The target is a bacterial flavodoxin domain-containing protein.

Target sequence: MKSLVLFDSMSGNTEKVAAAICKTLESEAMAPQMTKVGKETDLDFYDYDLVCVGSPVIDWLPTQTMMNFIKKKLKGYNRQGLIKPAAPIIPGKFGVCFGTFAGPHIGEREALPMTMWFRSFLEHIGFTVLDSWHIVGQFNNREDLNISGRLGNIRNRPNENDLADVENRVRGVLASLEAWRS

Starting minibinder sequence: SDEELEYVAARLEDAIRYFESGGPTTATPPEVEAIVRDLAEEYGDRPELRELFERYDRAVAAFDEANR

Backbone model:
Amino acid sequence: MKSLVLFDSMSGNTEKVAAAICKTLESEAMAPQMTKVGKETDLDFYDYDLVCVGSPVIDWLPTQTMMNFIKKKLKGYNRQGLIKPAAPIIPGKFGVCFGTFAGPHIGEREALPMTMWFRSFLEHIGFTVLDSWHIVGQFNNREDLNISGRLGNIRNRPNENDLADVENRVRGVLASLEAWRS
Amino acid sequence: SDEELEYVAARLEDAIRYFESGGPTTATPPEVEAIVRDLAEEYGDRPELRELFERYDRAVAAFDEANR
Repeated sequence: MKSLVLFDSMSGNTEKVAAAICKTLESEAMAPQMTKVGKETDLDFYDYDLVCVGSPVIDWLPTQTMMNFIKKKLKGYNRQGLIKPAAPIIPGKFGVCFGTFAGPHIGEREALPMTMWFRSFLEHIGFTVLDSWHIVGQFNNREDLNISGRLGNIRNRPNENDLADVENRVRGVLASLEAWRS
Repeated sequence: SDEELEYVAARLEDAIRYFESGGPTTATPPEVEAIVRDLAEEYGDRPELRELFERYDRAVAAFDEANR
């Protein structure tokens, strides 16, 4: 199987999560490609068997940069006739959605629209989405919100335990894919 | 190219929203400012982007005032 870890990151916290996913996929022989969305990014989601897509939360959604990239790809797929009514499931095409959030006001619900946005895209193009992961990340400039927000003390998140949990979740997804990995 | 300008505009929008909303969770102000500084160096005189750069400057100024 071939895998993609596509992400955006503003500060590096989402990049840390993407790196943990990628490292775990590599150790499991999933041949991962790790790509931060940029102005020269040119990839085809259909070239991969497992797509992990992620972003930091900005106003409940992915970065505008990531959304524009995905919308452009979707527009191209529509033009090629690859998008069909009822979003037929493509056997062996799987997805995982992820992102980082601080959630000072409503906790994890700050991130739900973002990962649902990614899920909607992947399902729209025929992928089976296996999981969505919301990983806590601290503010680097709002210590008051790091200490006394809805999730309590989130200083130094994501930490080693958070990243170890991400690794465990990757292995859980791969266990679910046992039949395709042989 | 139009694709290049679209990418730059989206990146500026991300930076603007960072400062306007009190920041998404994970970036520091210097890291975001460095991103925009690089974009301004290469694209700062493009008329298509003038309004976005001006909006960015206002967002930073408002953010700095609120966090004095």

All structures and binding effects described here are computed predictions, not measurements.

Trial 1 makes G23S/T25D, and predicted affinity rises above that of the starting design. In the binder's loop, Thr25 only grazes the target, whereas Asp25 hydrogen-bonds to target Ser9 and the backbone of Met10 and Gly12. Backbone NH groups suit a carboxylate, which may explain the gain, though neither substitution is tested alone. Binder Ser23 makes only light contact. This variant becomes the reference, the design on which further trials build.

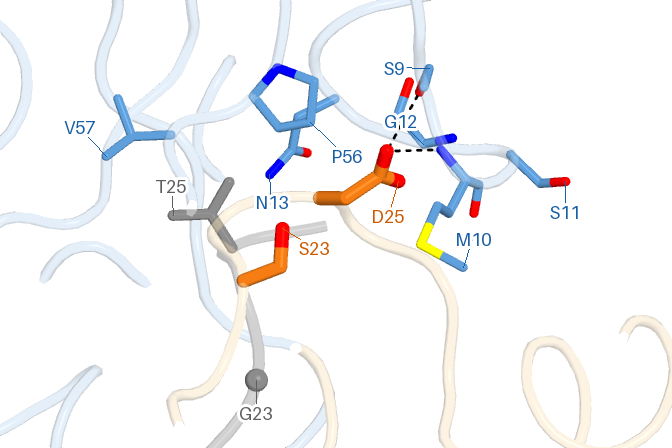
T25D and G23S near target Ser9, Met10 and Gly12, with the old binder laid onto the new pose (old side chains gray, new ones orange, target residues blue). Here and below, any dashes link polar atoms that lie close in one sampled model; the text goes by what most predictions agree on, which may be fewer bonds.

Trial 2 tests S23T/T26G/I35E, which the prediction places above the reference. Binder Thr23 settles against target Met10, Pro56 and Ile58, a nonpolar patch that plausibly suits its added methyl group. Binder Gly26 gives up threonine's contacts with target Gly12 and Asn13 but keeps a backbone hydrogen bond to Asn140. Binder position 35 has no lasting contact before or after. All three substitutions are carried forward.

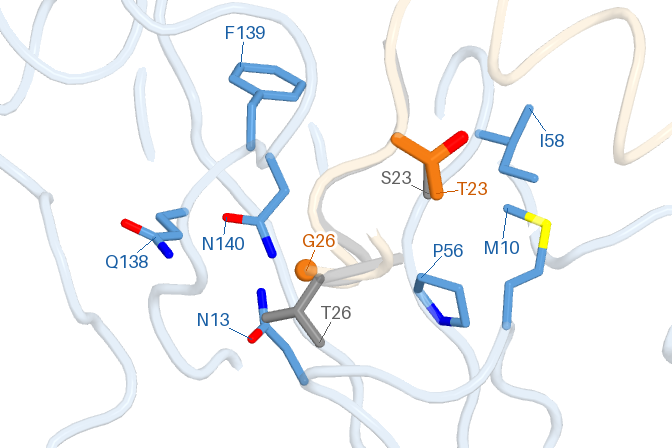
T26G and S23T beside target Met10, Asn13, Pro56, Ile58 and Asn140.

In trial 3, Y7H/Y18V/T23V seems to hurt modelled binding. Binder His7 loses tyrosine's packing against target Thr65, Val18 its packing against target Asn141, and Val23 the contact with target Met10. New hydrogen bonds involving backbone atoms apparently do not compensate, and the reference stays.

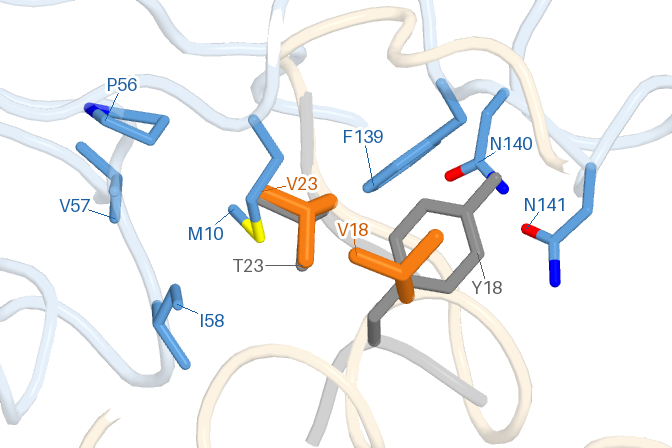
T23V and Y18V beside target Met10, Pro56, Ile58 and Asn141.

Trial 4 compares Y7Q/R11Q/F63M with the reference, and the computed outcome is negative for binding. Binder Gln11 cannot reproduce arginine's salt bridge to target Asp8. Binder Gln7 keeps target Lys39 but lets go of Gly38 and Thr65, while binder Met63 leaves target Asn141. Any of these losses could matter, and the substitutions are dropped.

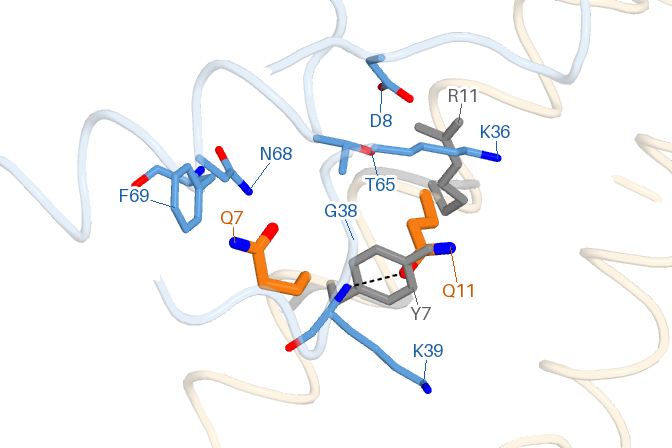
R11Q and Y7Q near target Asp8, Gly38, Lys39 and Thr65.

In trial 5, F63Y is predicted to be favorable for binding. Both rings, on the binder's third helix, rest against target Asn141. A hydroxyl may suit that polar neighbor, but no new hydrogen bond appears, so the contacts do not explain the gain. Tyr63 joins the reference.

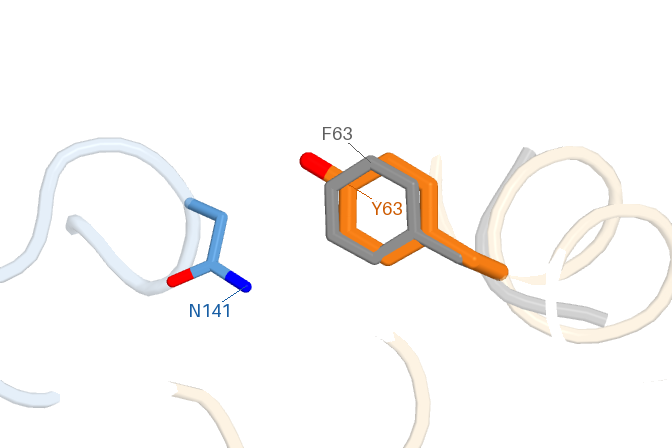
F63Y beside target Asn141.

Trial 6 turns to E3I/E4M/D25R, which greatly weakens predicted binding. The variant cannot be placed reliably on the target, so its contacts are unknown. It removes the binder glutamates that pair with target Lys72 and Lys39, and puts a long, positive side chain where binder Asp25 nests against target Ser9 through Thr14. Either change could be responsible, and the reference stands.

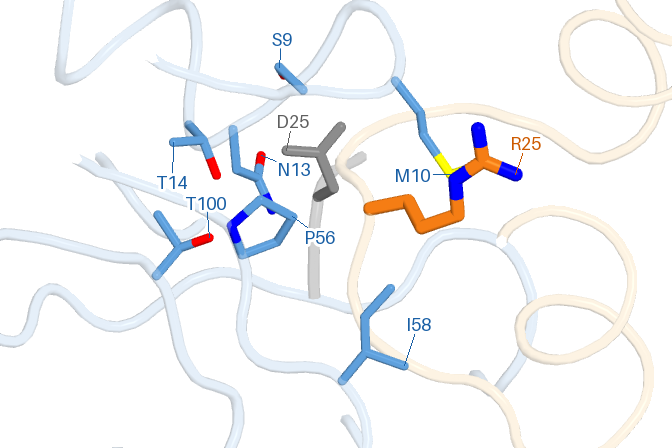
D25R near target Ser9, Met10, Asn13 and Thr14, with the variant laid onto the earlier design's pose.

With E3D/A10N/T23S in trial 7, predicted affinity sinks far below the reference. Binder Asp3 keeps the salt bridge to target Lys72, and Asn10 trades target Thr65 for Asn68. Binder Ser23, lacking threonine's methyl, only brushes target Pro56 and Ile58, while neighboring binder Pro24 loses its backbone hydrogen bond to target Thr100. A looser loop is one possible cause.

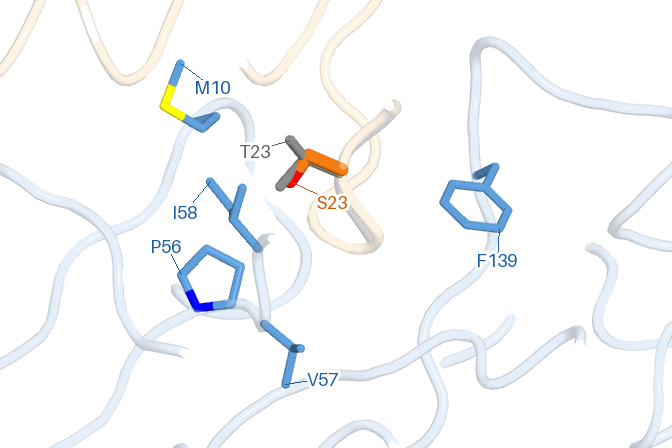
T23S beside target Met10, Pro56, Ile58 and Phe139.

Trial 8 makes G26W, and modelling places it far below the reference. The binder's new tryptophan adds packing against target Met10 and keeps the backbone hydrogen bond to Asn140, but binder Pro24 no longer lies against target Thr100. The loop may need glycine's small size or backbone freedom more than an extra contact.

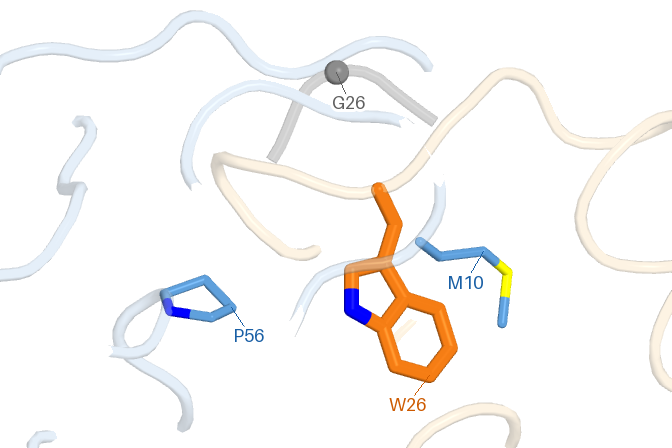
G26W near target Met10 and Pro56, with the old binder laid onto the new pose.

In trial 9, Y18W seems to hurt computed binding badly. Like tyrosine, binder Trp18 lies against target Met10 and Asn141, but its backbone hydrogen bond to Asn141 is gone. The binder's loop also loses Thr23's packing with target Pro56 and Pro24's hydrogen bond to target Thr100, suggesting that the larger ring disturbs the fit nearby.

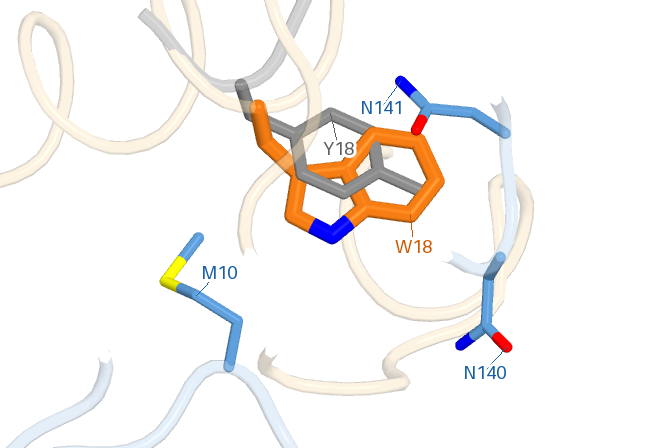
Y18W beside target Met10, Asn140 and Asn141.

Trial 10 sets E4L against the reference, with a strongly negative outcome for predicted binding. Leucine on the binder's first helix still touches target Lys39 but cannot form glutamate's salt bridge, and binder Tyr43 loses its hydrogen bond to the same lysine. Nonpolar contact appears to be a poor replacement for polar partners here.

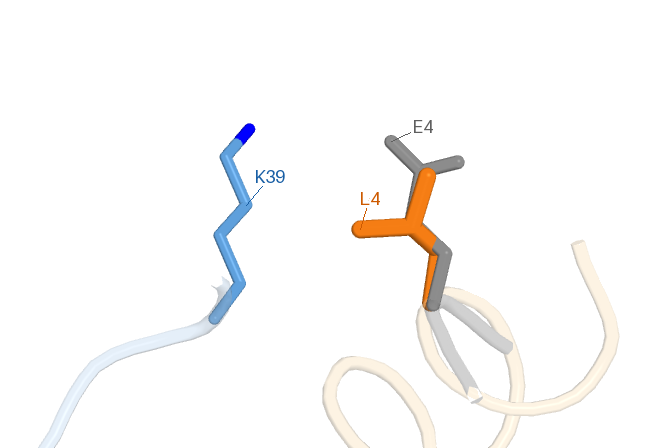
E4L beside target Lys39.

In trial 11, E3A/T23F/P29T is expected to be highly unfavorable for binding. Binder Ala3 forfeits the salt bridge to target Lys72, and Thr29 loses proline's contact with target Asn141. Binder Phe23 meets target Met10 and Ile58 but leaves Pro56, perhaps because the ring is too large for threonine's place. The three effects cannot be separated.

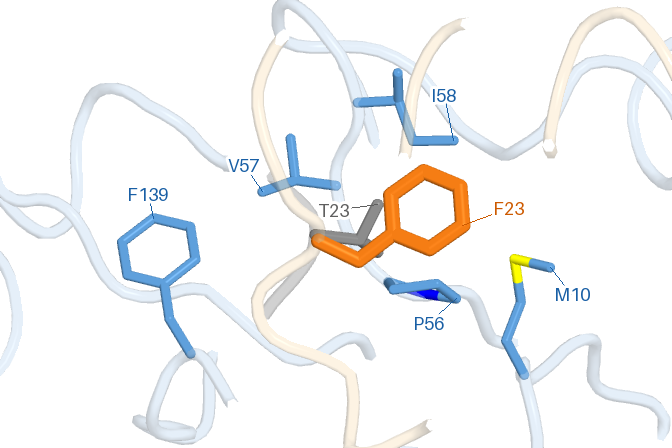
T23F beside target Met10, Pro56 and Ile58.

Trial 12 brings A10S/R11A/E13Q, which sharply reduces modelled binding. Binder Ser10 adds a hydrogen bond to target Asn68, and position 13 remains at the fringe of target Gln64. Binder Ala11 loses arginine's salt bridge to target Asp8 and its hydrogen bond to Thr65, the likeliest source of the drop, though it is not isolated.

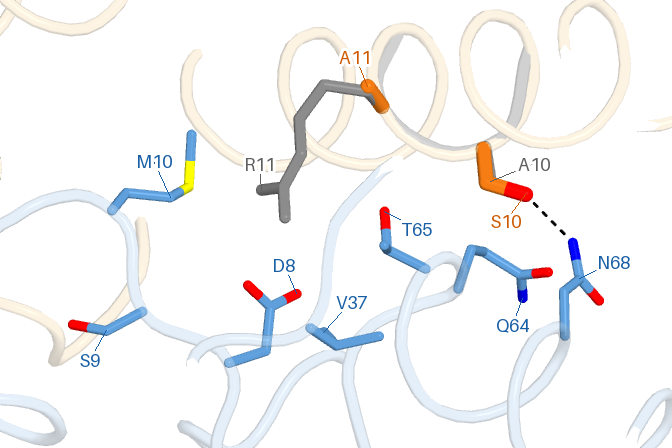
A10S and R11A near target Asp8, Gln64, Thr65 and Asn68.

For E4D/T23V in trial 13, predicted affinity falls below the reference. Binder Asp4 keeps the negative charge but loses the salt bridge to target Lys39, presumably for lack of reach. Binder Val23 retains target Pro56 and Ile58 and adds Met10, so its packing looks intact, although losing threonine's hydroxyl may also carry a cost.

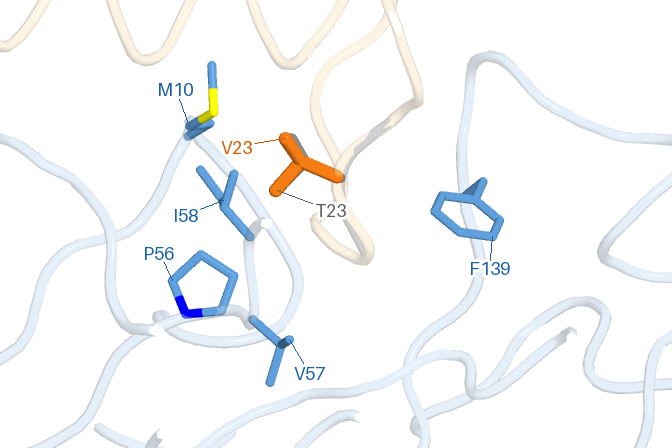
T23V beside target Met10, Pro56 and Ile58.

Trial 14 tests R17M, which the calculation places below the reference. Binder Met17 covers target Ile58 as arginine does, but the salt bridge to target Asp59 disappears. Arginine probably suits this spot because its hydrocarbon stem and charged tip serve adjacent nonpolar and acidic residues.

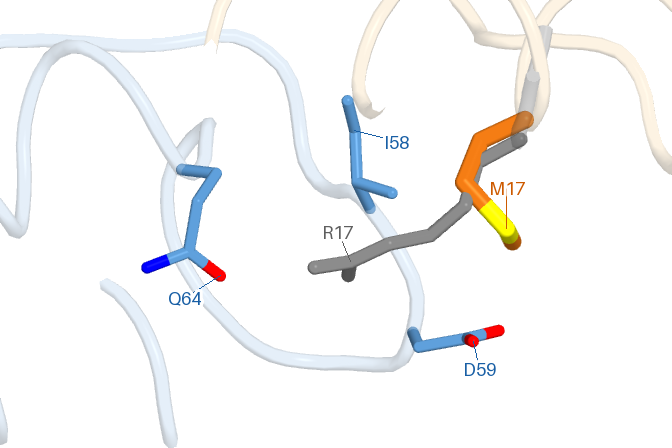
R17M beside target Ile58, Asp59 and Gln64.

In trial 15, R11D/E13I/Y43F appears to do severe harm to predicted binding. Binder Asp11 still hydrogen-bonds to target Thr65 but has the wrong charge to pair with target Asp8. Binder Phe43 lacks the hydroxyl that bonds to target Lys39, and binder Arg17 loses its bridge to target Asp59. New packing of binder Ile13 against target Gln64 evidently does not offset these losses.

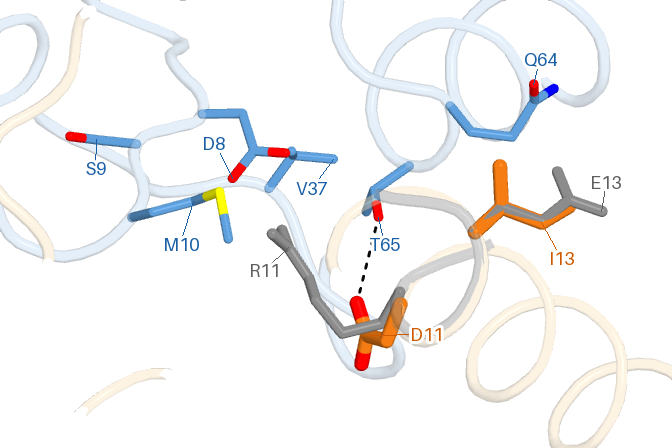
R11D and E13I near target Asp8, Gln64 and Thr65.

Trial 16 compares E13R/D14E/Y18M with the reference, and the computed outcome is strongly negative for binding. Binder Asp14 hydrogen-bonds to target Thr65 and the backbone of Gln64 and Thr65, at the start of a helix. The longer Glu14 loses these bonds and touches target Met10 instead, suggesting that length matters. Binder Met18 also loses target Asn141, and binder Arg13 finds no steady partner, so the cause may be shared.

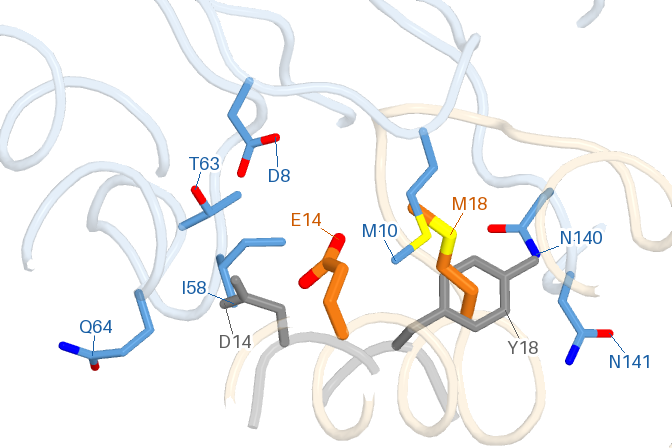
D14E and Y18M near target Met10, Thr63, Gln64 and Asn141.

The best design overall is the reference from trial 5. It carries G23T/T25D/T26G/I35E/F63Y and is predicted to bind far better than the start, with a confidently modelled interface.

Final sequence: SDEELEYVAARLEDAIRYFESGTPDGATPPEVEAEVRDLAEEYGDRPELRELFERYDRAVAAYDEANR

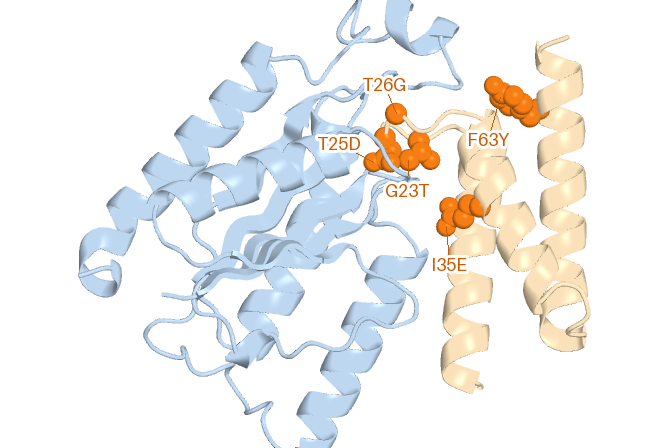
The whole final complex, with the target pale blue, the binder pale orange and side chains that differ from the start as orange spheres.

The predictions favor a compact binder loop: Asp25 against the target's Ser9 to Thr14 stretch, Thr23 on target Pro56 and Ile58, Pro24 against target Thr100, and glycine at 26. Support for Asp25 and Thr23 comes only from combined substitutions, and Pro24 is never varied.

Along the binder's first helix, they favor complementary charges with enough reach: Glu4 for target Lys39, Arg17 for target Asp59 and, on less direct evidence, Arg11 for target Asp8. The short binder Asp14 appears to suit the backbone of target Gln64 and Thr65. Beside target Asn141, tyrosine is the preferred residue among those tried at binder positions 18 and 63.

The predictions disfavor tryptophan at binder positions 18 and 26, and any trade of these salt bridges for nonpolar contact alone.